# Minibinder mutations against a bacterial KilA-N domain-containing protein

The target was a bacterial KilA-N domain-containing protein, or possibly one domain of it. Its site was a mostly helical surface of hydrophobic side chains bordered by charged and polar ones.

Target sequence: MLSNLAGYGRSKQEVLKRAERRKSSELQGKKQDESYISLTEIARAHSEDAPGYVIQSWLRNGNTLAFLNLWEQENNPNYSEVGYAELSKRKKNASFTLTPKLWIDQTKAIGIVSKQGKNGGTFAHPMIACEFASWIAPEFKMQLLRLSLDKTKLR

Starting minibinder, 64 residues: MSKRKRRFYELMAKLYAGLMALVRNDDSLSEEEKQERADDYKENAREYHRNMGAEEIFKEELGN

The binder's first helix lay across target Glu41, Ile42, Cys130 and Phe140, and its second ran past target Gln143 and Leu147. All structures and binding changes were computed from predicted interfaces, not measured. Each candidate was made from and compared with the reference, meaning the best design so far.

## R37E + Y48S

In the binder's second helix, Arg37 rested against target Lys151, while Tyr48 contacted target Phe140 and hydrogen-bonded to Gln143. Replacing both left computed binding about level. Glu37 had no stable partner and Ser48 only grazed the target, but binder Phe8 and Leu19 gained packing, which may have offset the losses.

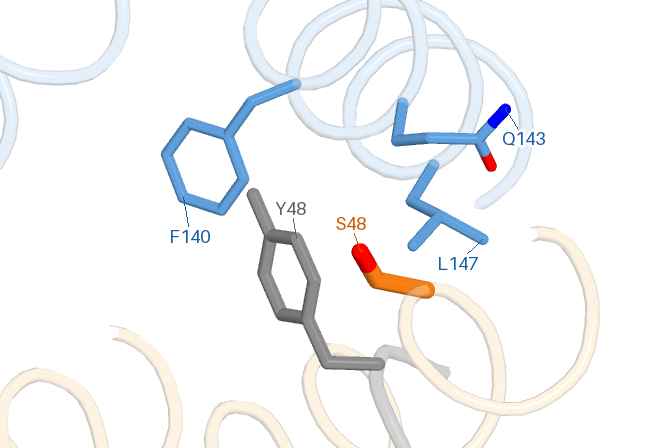
Y48S by target Phe140, Gln143 and Leu147 (blue), with the old binder laid onto the new pose, the old side chain gray and the new one orange. Here and below, any dashes link polar atoms that lie close in one sampled model; the description keeps to bonds found in a majority of the models.

## R4S + N25Y + N44R

Binder Arg4 formed a salt bridge with target Glu48, Asn25 had no lasting contact, and Asn44 lay against target Gln143. The calculation strongly disfavored this candidate. No reliable pose emerged, so losing the salt bridge and crowding position 44 were only possible causes.

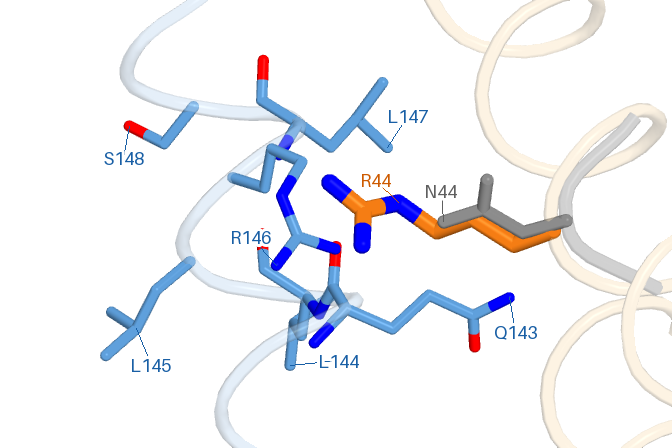
N44R laid onto the earlier design's pose, beside target Gln143 through Ser148.

## N25K

Binder Asn25, which lacked a consistent partner, became lysine. The candidate was on a par with the reference by the score. Binder Lys14 picked up target Ile37, but Lys25 stayed unengaged, probably explaining why the added charge mattered little.

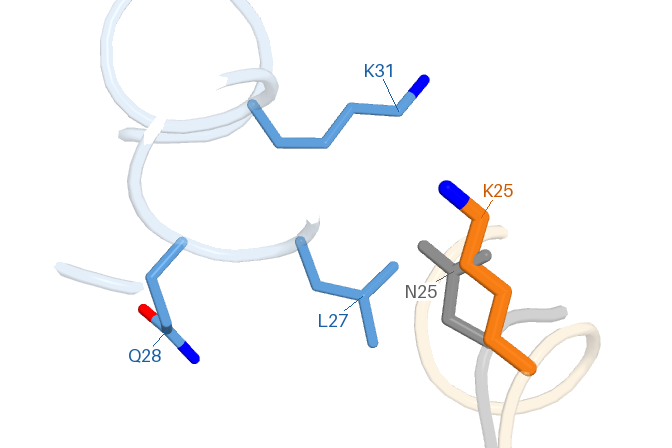
N25K with target Leu27, Gln28 and Lys31.

## L15M + L19F + E47K

Binder Leu15 sat among target Ile37, Ala129, Cys130 and Phe140, Leu19 touched target Cys130, and Glu47 hydrogen-bonded to target Gln143. Computed binding went down sharply. The complex could not be modelled with confidence. Longer or bulkier side chains may have crowded Cys130, though the charge reversal could also have contributed.

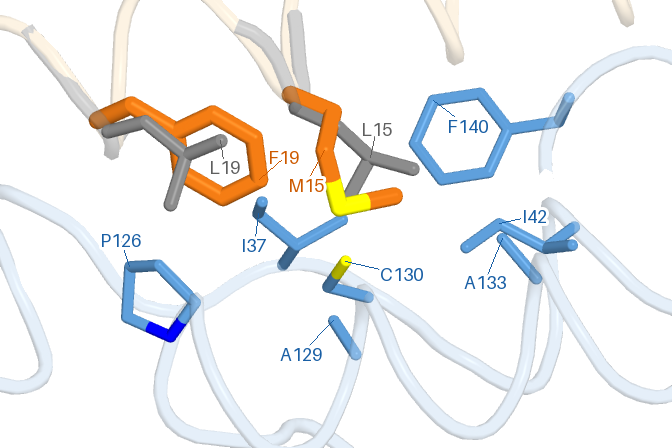
L15M + L19F among target residues including Ile37, Cys130 and Phe140.

## K14G + L15V + E47H

Binder Lys14 only brushed target Ile37, while Leu15 covered the hydrophobic patch around target Cys130 and Glu47 bonded to target Gln143. This combination underperformed badly in silico, and its placement was uncertain. Glycine and valine both have lower helix propensity than the residues they replaced, so a destabilized first helix was one plausible cause.

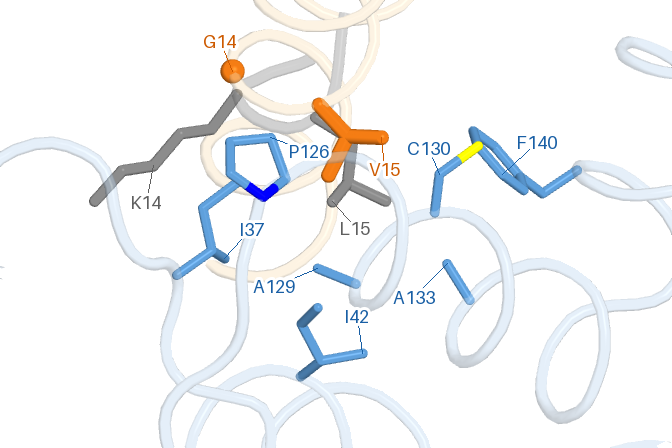
K14G + L15V with target residues including Ile37, Ala129 and Cys130.

## Y16Q

Tyr16, in the binder's first helix, lay against target Phe140, Gln143 and Leu144 and hydrogen-bonded to Gln143. Glutamine here was far inferior by the score and yielded no trustworthy pose. Since glutamine can still form hydrogen bonds, the broad aromatic surface was probably the important loss.

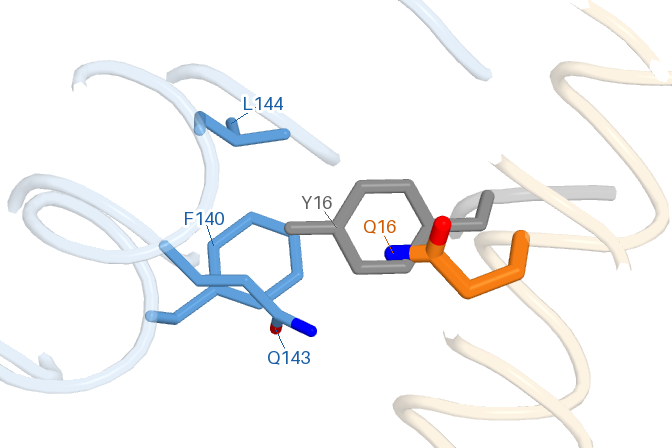
Y16Q beside target Phe140, Gln143 and Leu144.

## R7E

Binder Arg7 reached from the first helix to form a salt bridge with target Glu41 and touch Ala45. With glutamate there, computed binding went down steeply. Glu7 held no contact, and the bridge from binder Arg4 to target Glu48 also disappeared. Repulsion from the acidic Glu41 was the likely reason.

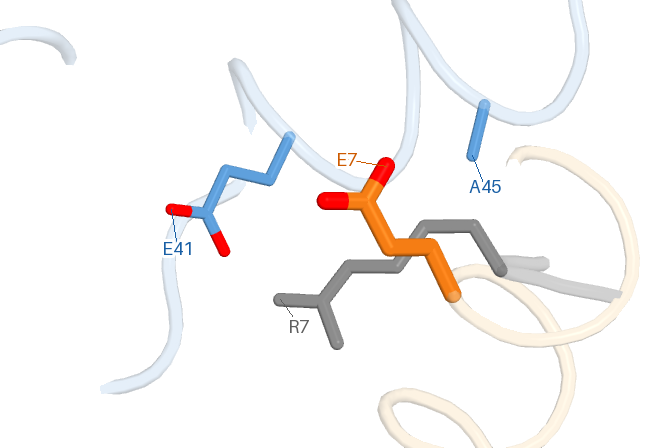
R7E with target Glu41 and Ala45.

## R7K + N25Y + D40N

Binder Arg7 paired with target Glu41, Asn25 was free, and Asp40 touched target Leu147 and paired with Lys151. The candidate underperformed the reference in silico. Lys7 kept the Glu41 bridge and Tyr25 skimmed target Lys31, while Asn40 retained Leu147 but lost its salt bridge. That loss may have contributed, although no mutation was isolated.

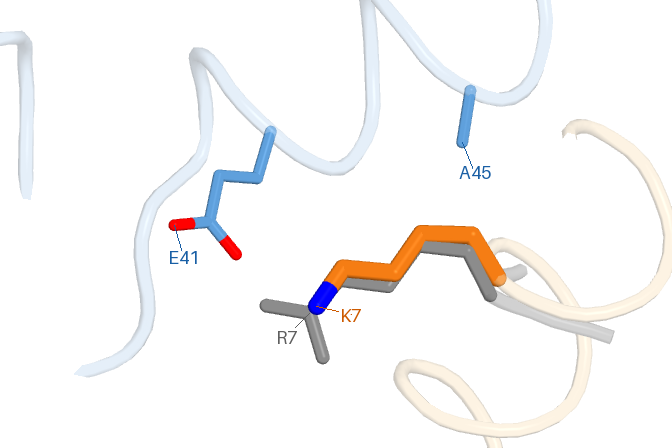
R7K beside target Glu41 and Ala45.

## A21G + N25K

Neither Ala21 nor Asn25, late in the binder's first helix, consistently touched the target. Computed binding went up, and this candidate replaced the starting design as the reference. Gly21 remained unengaged, Lys25 grazed target Gln28, and binder Asn44 gained packing against target Leu147. Because N25K alone had been neutral, the result pointed to Gly21, by itself or together with Lys25. The contacts gave no clear mechanism.

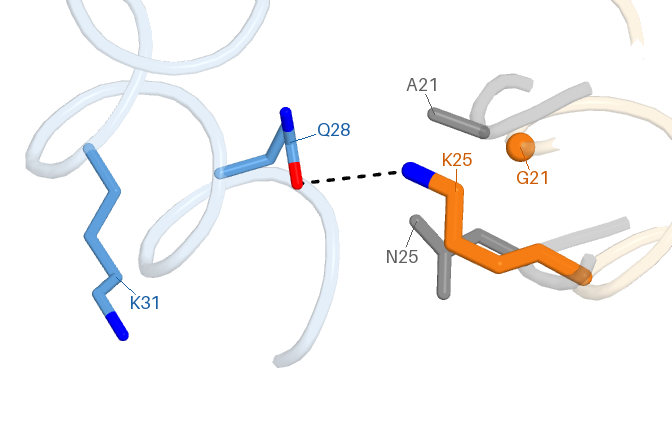
A21G + N25K with target Gln28 and Lys31.

## R7L

Leucine replaced binder Arg7, which still engaged target Glu41 and Ala45. The mutation was heavily disfavored by the calculation. Leu7 kept the Ala45 contact without the salt bridge, and binder Asn44 lost target Leu147. Hydrophobic contact apparently could not substitute for positive charge here.

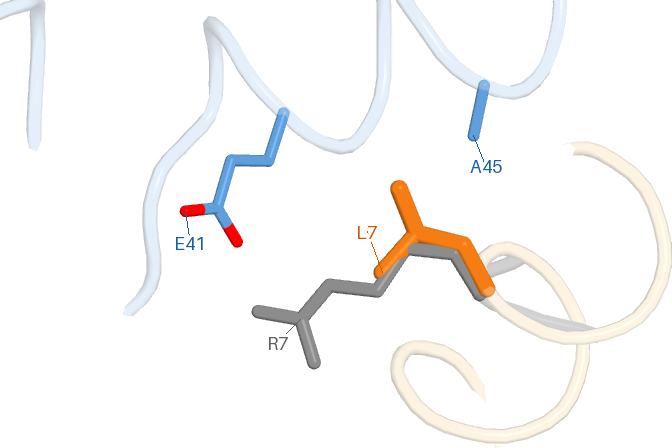
R7L next to target Glu41 and Ala45.

## M12I

Met12 extended from the binder's first helix to target Ile42, Ala133 and Phe140. Isoleucine outperformed it in silico and was carried forward. Ile12 touched only Phe140, but binder Leu15 gained target Pro126, Tyr48 gained target Glu139, and Asn44 bonded to the backbone of target Gln143. Binder Tyr16 and Tyr48 lost their hydrogen bonds to Gln143. The shorter side chain may have let the interface settle differently.

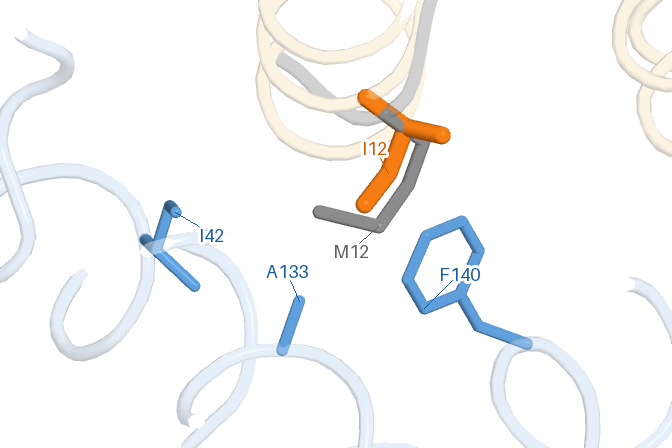
M12I with target Ile42, Ala133 and Phe140.

## Y48W

Binder Tyr48 lay across target Glu139, Phe140 and Gln143. The tryptophan candidate was inferior by the score. Trp48 met the same residues, so the contacts did not explain the decline, though the larger ring may have fitted less comfortably.

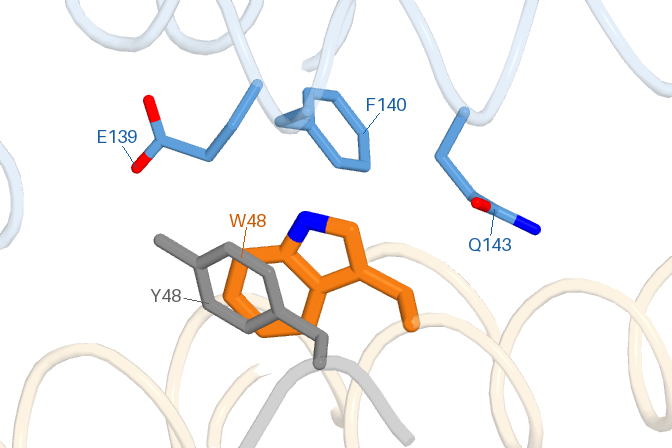
Y48W beside target Glu139, Phe140 and Gln143.

## I12M + L15A + Y41I

Binder Ile12 touched target Phe140, Leu15 contacted target Pro126, Ala129, Cys130 and Phe140, and Tyr41 leaned on target Leu147. The calculation favored this candidate, which became the reference. Met12 regained target Ile42 and Ala133, Ala15 and Ile41 made only faint contact, and binder Asp40 lost its bridge to target Lys151. A smaller residue at 15 may have made room for methionine one helical turn away, but the gain could only be assigned to the whole set.

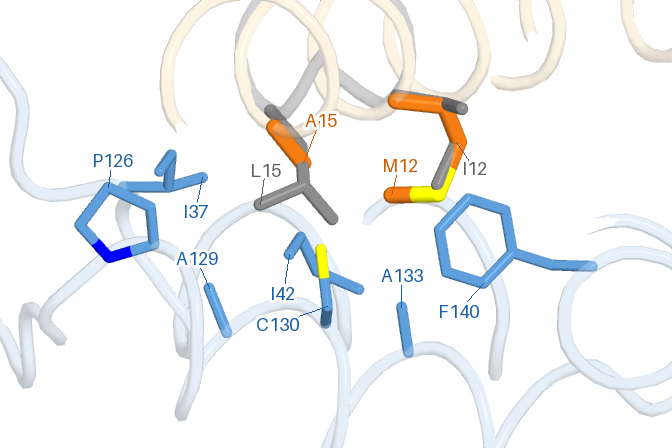
I12M + L15A among target residues including Ile42, Cys130, Ala133 and Phe140.

## A15V + N44Y

Binder Ala15 lightly touched target Ile37, Pro126 and Cys130, while Asn44 hydrogen-bonded with target Gln143 and contacted Leu147. Mutating the pair sent computed binding down. Val15 packed more fully, and Tyr44 reached target Arg146 and Asp150, but the bond to the Gln143 backbone vanished and binder Tyr16 lost target Leu144. The added bulk may have displaced more useful contacts.

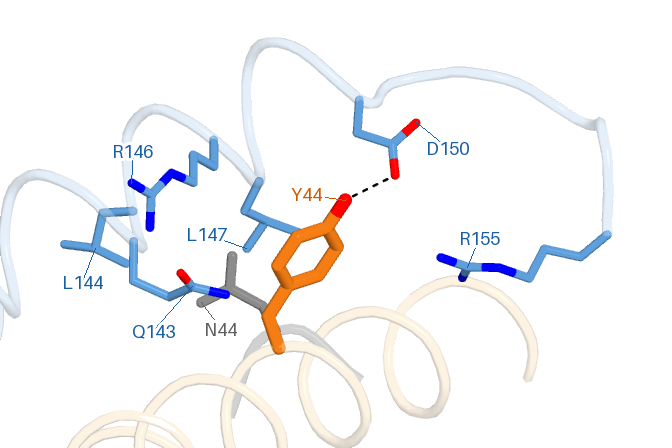
N44Y with target residues including Gln143, Arg146, Leu147 and Asp150.

## R7K + M52Q

Binder Arg7 paired with target Glu41, and Met52 in the second helix rested on target Glu139. This candidate roughly matched the reference in silico and was not carried forward. Lys7 contacted target Ala45 without the salt bridge, and Gln52 scarcely reached Glu139. A positive charge near Glu41 may have been enough.

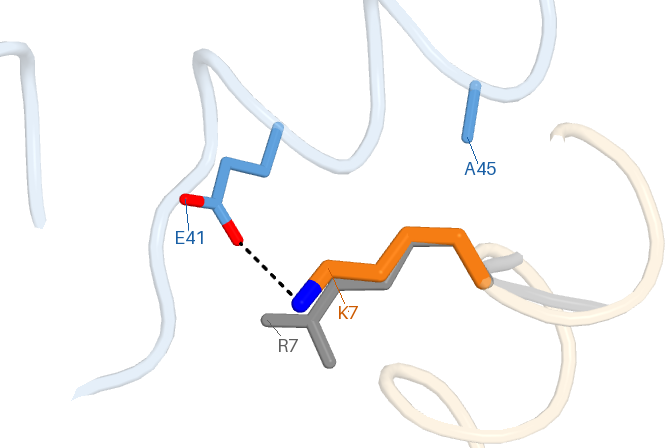
R7K with target Glu41 and Ala45.

## L22I

Leu22, toward the end of the binder's first helix, sat against target His125. With isoleucine, computed binding was essentially unchanged, and the reference stood. Ile22 kept the same partner, as might be expected of an equally sized hydrophobic residue.

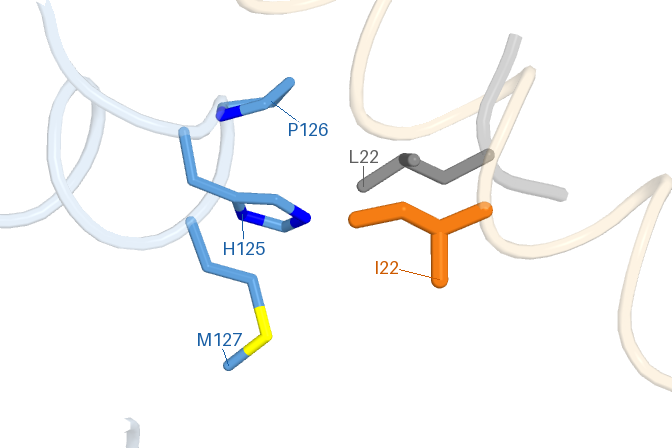
L22I beside target His125, Pro126 and Met127.

## L15A + A21G + N25K + Y41I

The best design overall came from the I12M + L15A + Y41I candidate. It also carried A21G + N25K, had its original Met12 back, and was far superior to the start by the score.

Final sequence: MSKRKRRFYELMAKAYAGLMGLVRKDDSLSEEEKQERADDIKENAREYHRNMGAEEIFKEELGN

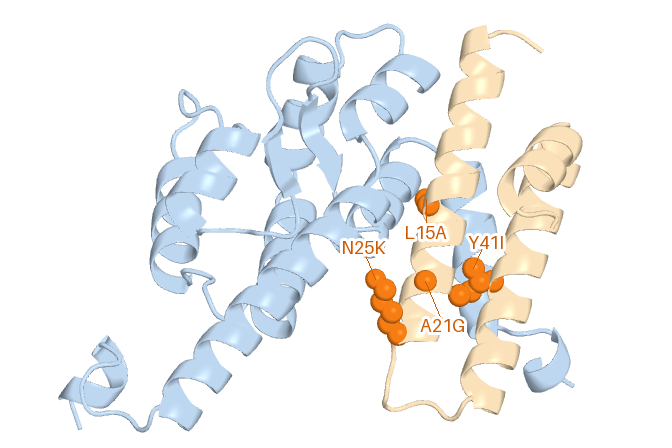
The whole final complex, with the target pale blue, the binder pale orange and side chains differing from the start as orange spheres.

## What the predictions favored

The clearest predicted preferences were a positive side chain at binder position 7, facing target Glu41, and aromatic Tyr16 against target Phe140 and Leu144. Between them, binder Phe8, Leu11 and Met12 covered the hydrophobic surface around target Ile42, although positions 8 and 11 were never varied. Isoleucine was favored at 12 alongside Leu15, whereas the best design combined methionine with Ala15 and Ile41. On the second helix, it kept Asn44 and Glu47 as polar partners for target Gln143.

The calculation disfavored glutamate or leucine at binder position 7, glutamine at 16 and tryptophan at 48. Less certainly, because those mutations came in combinations, it also argued against added bulk at positions 15, 19 and 44.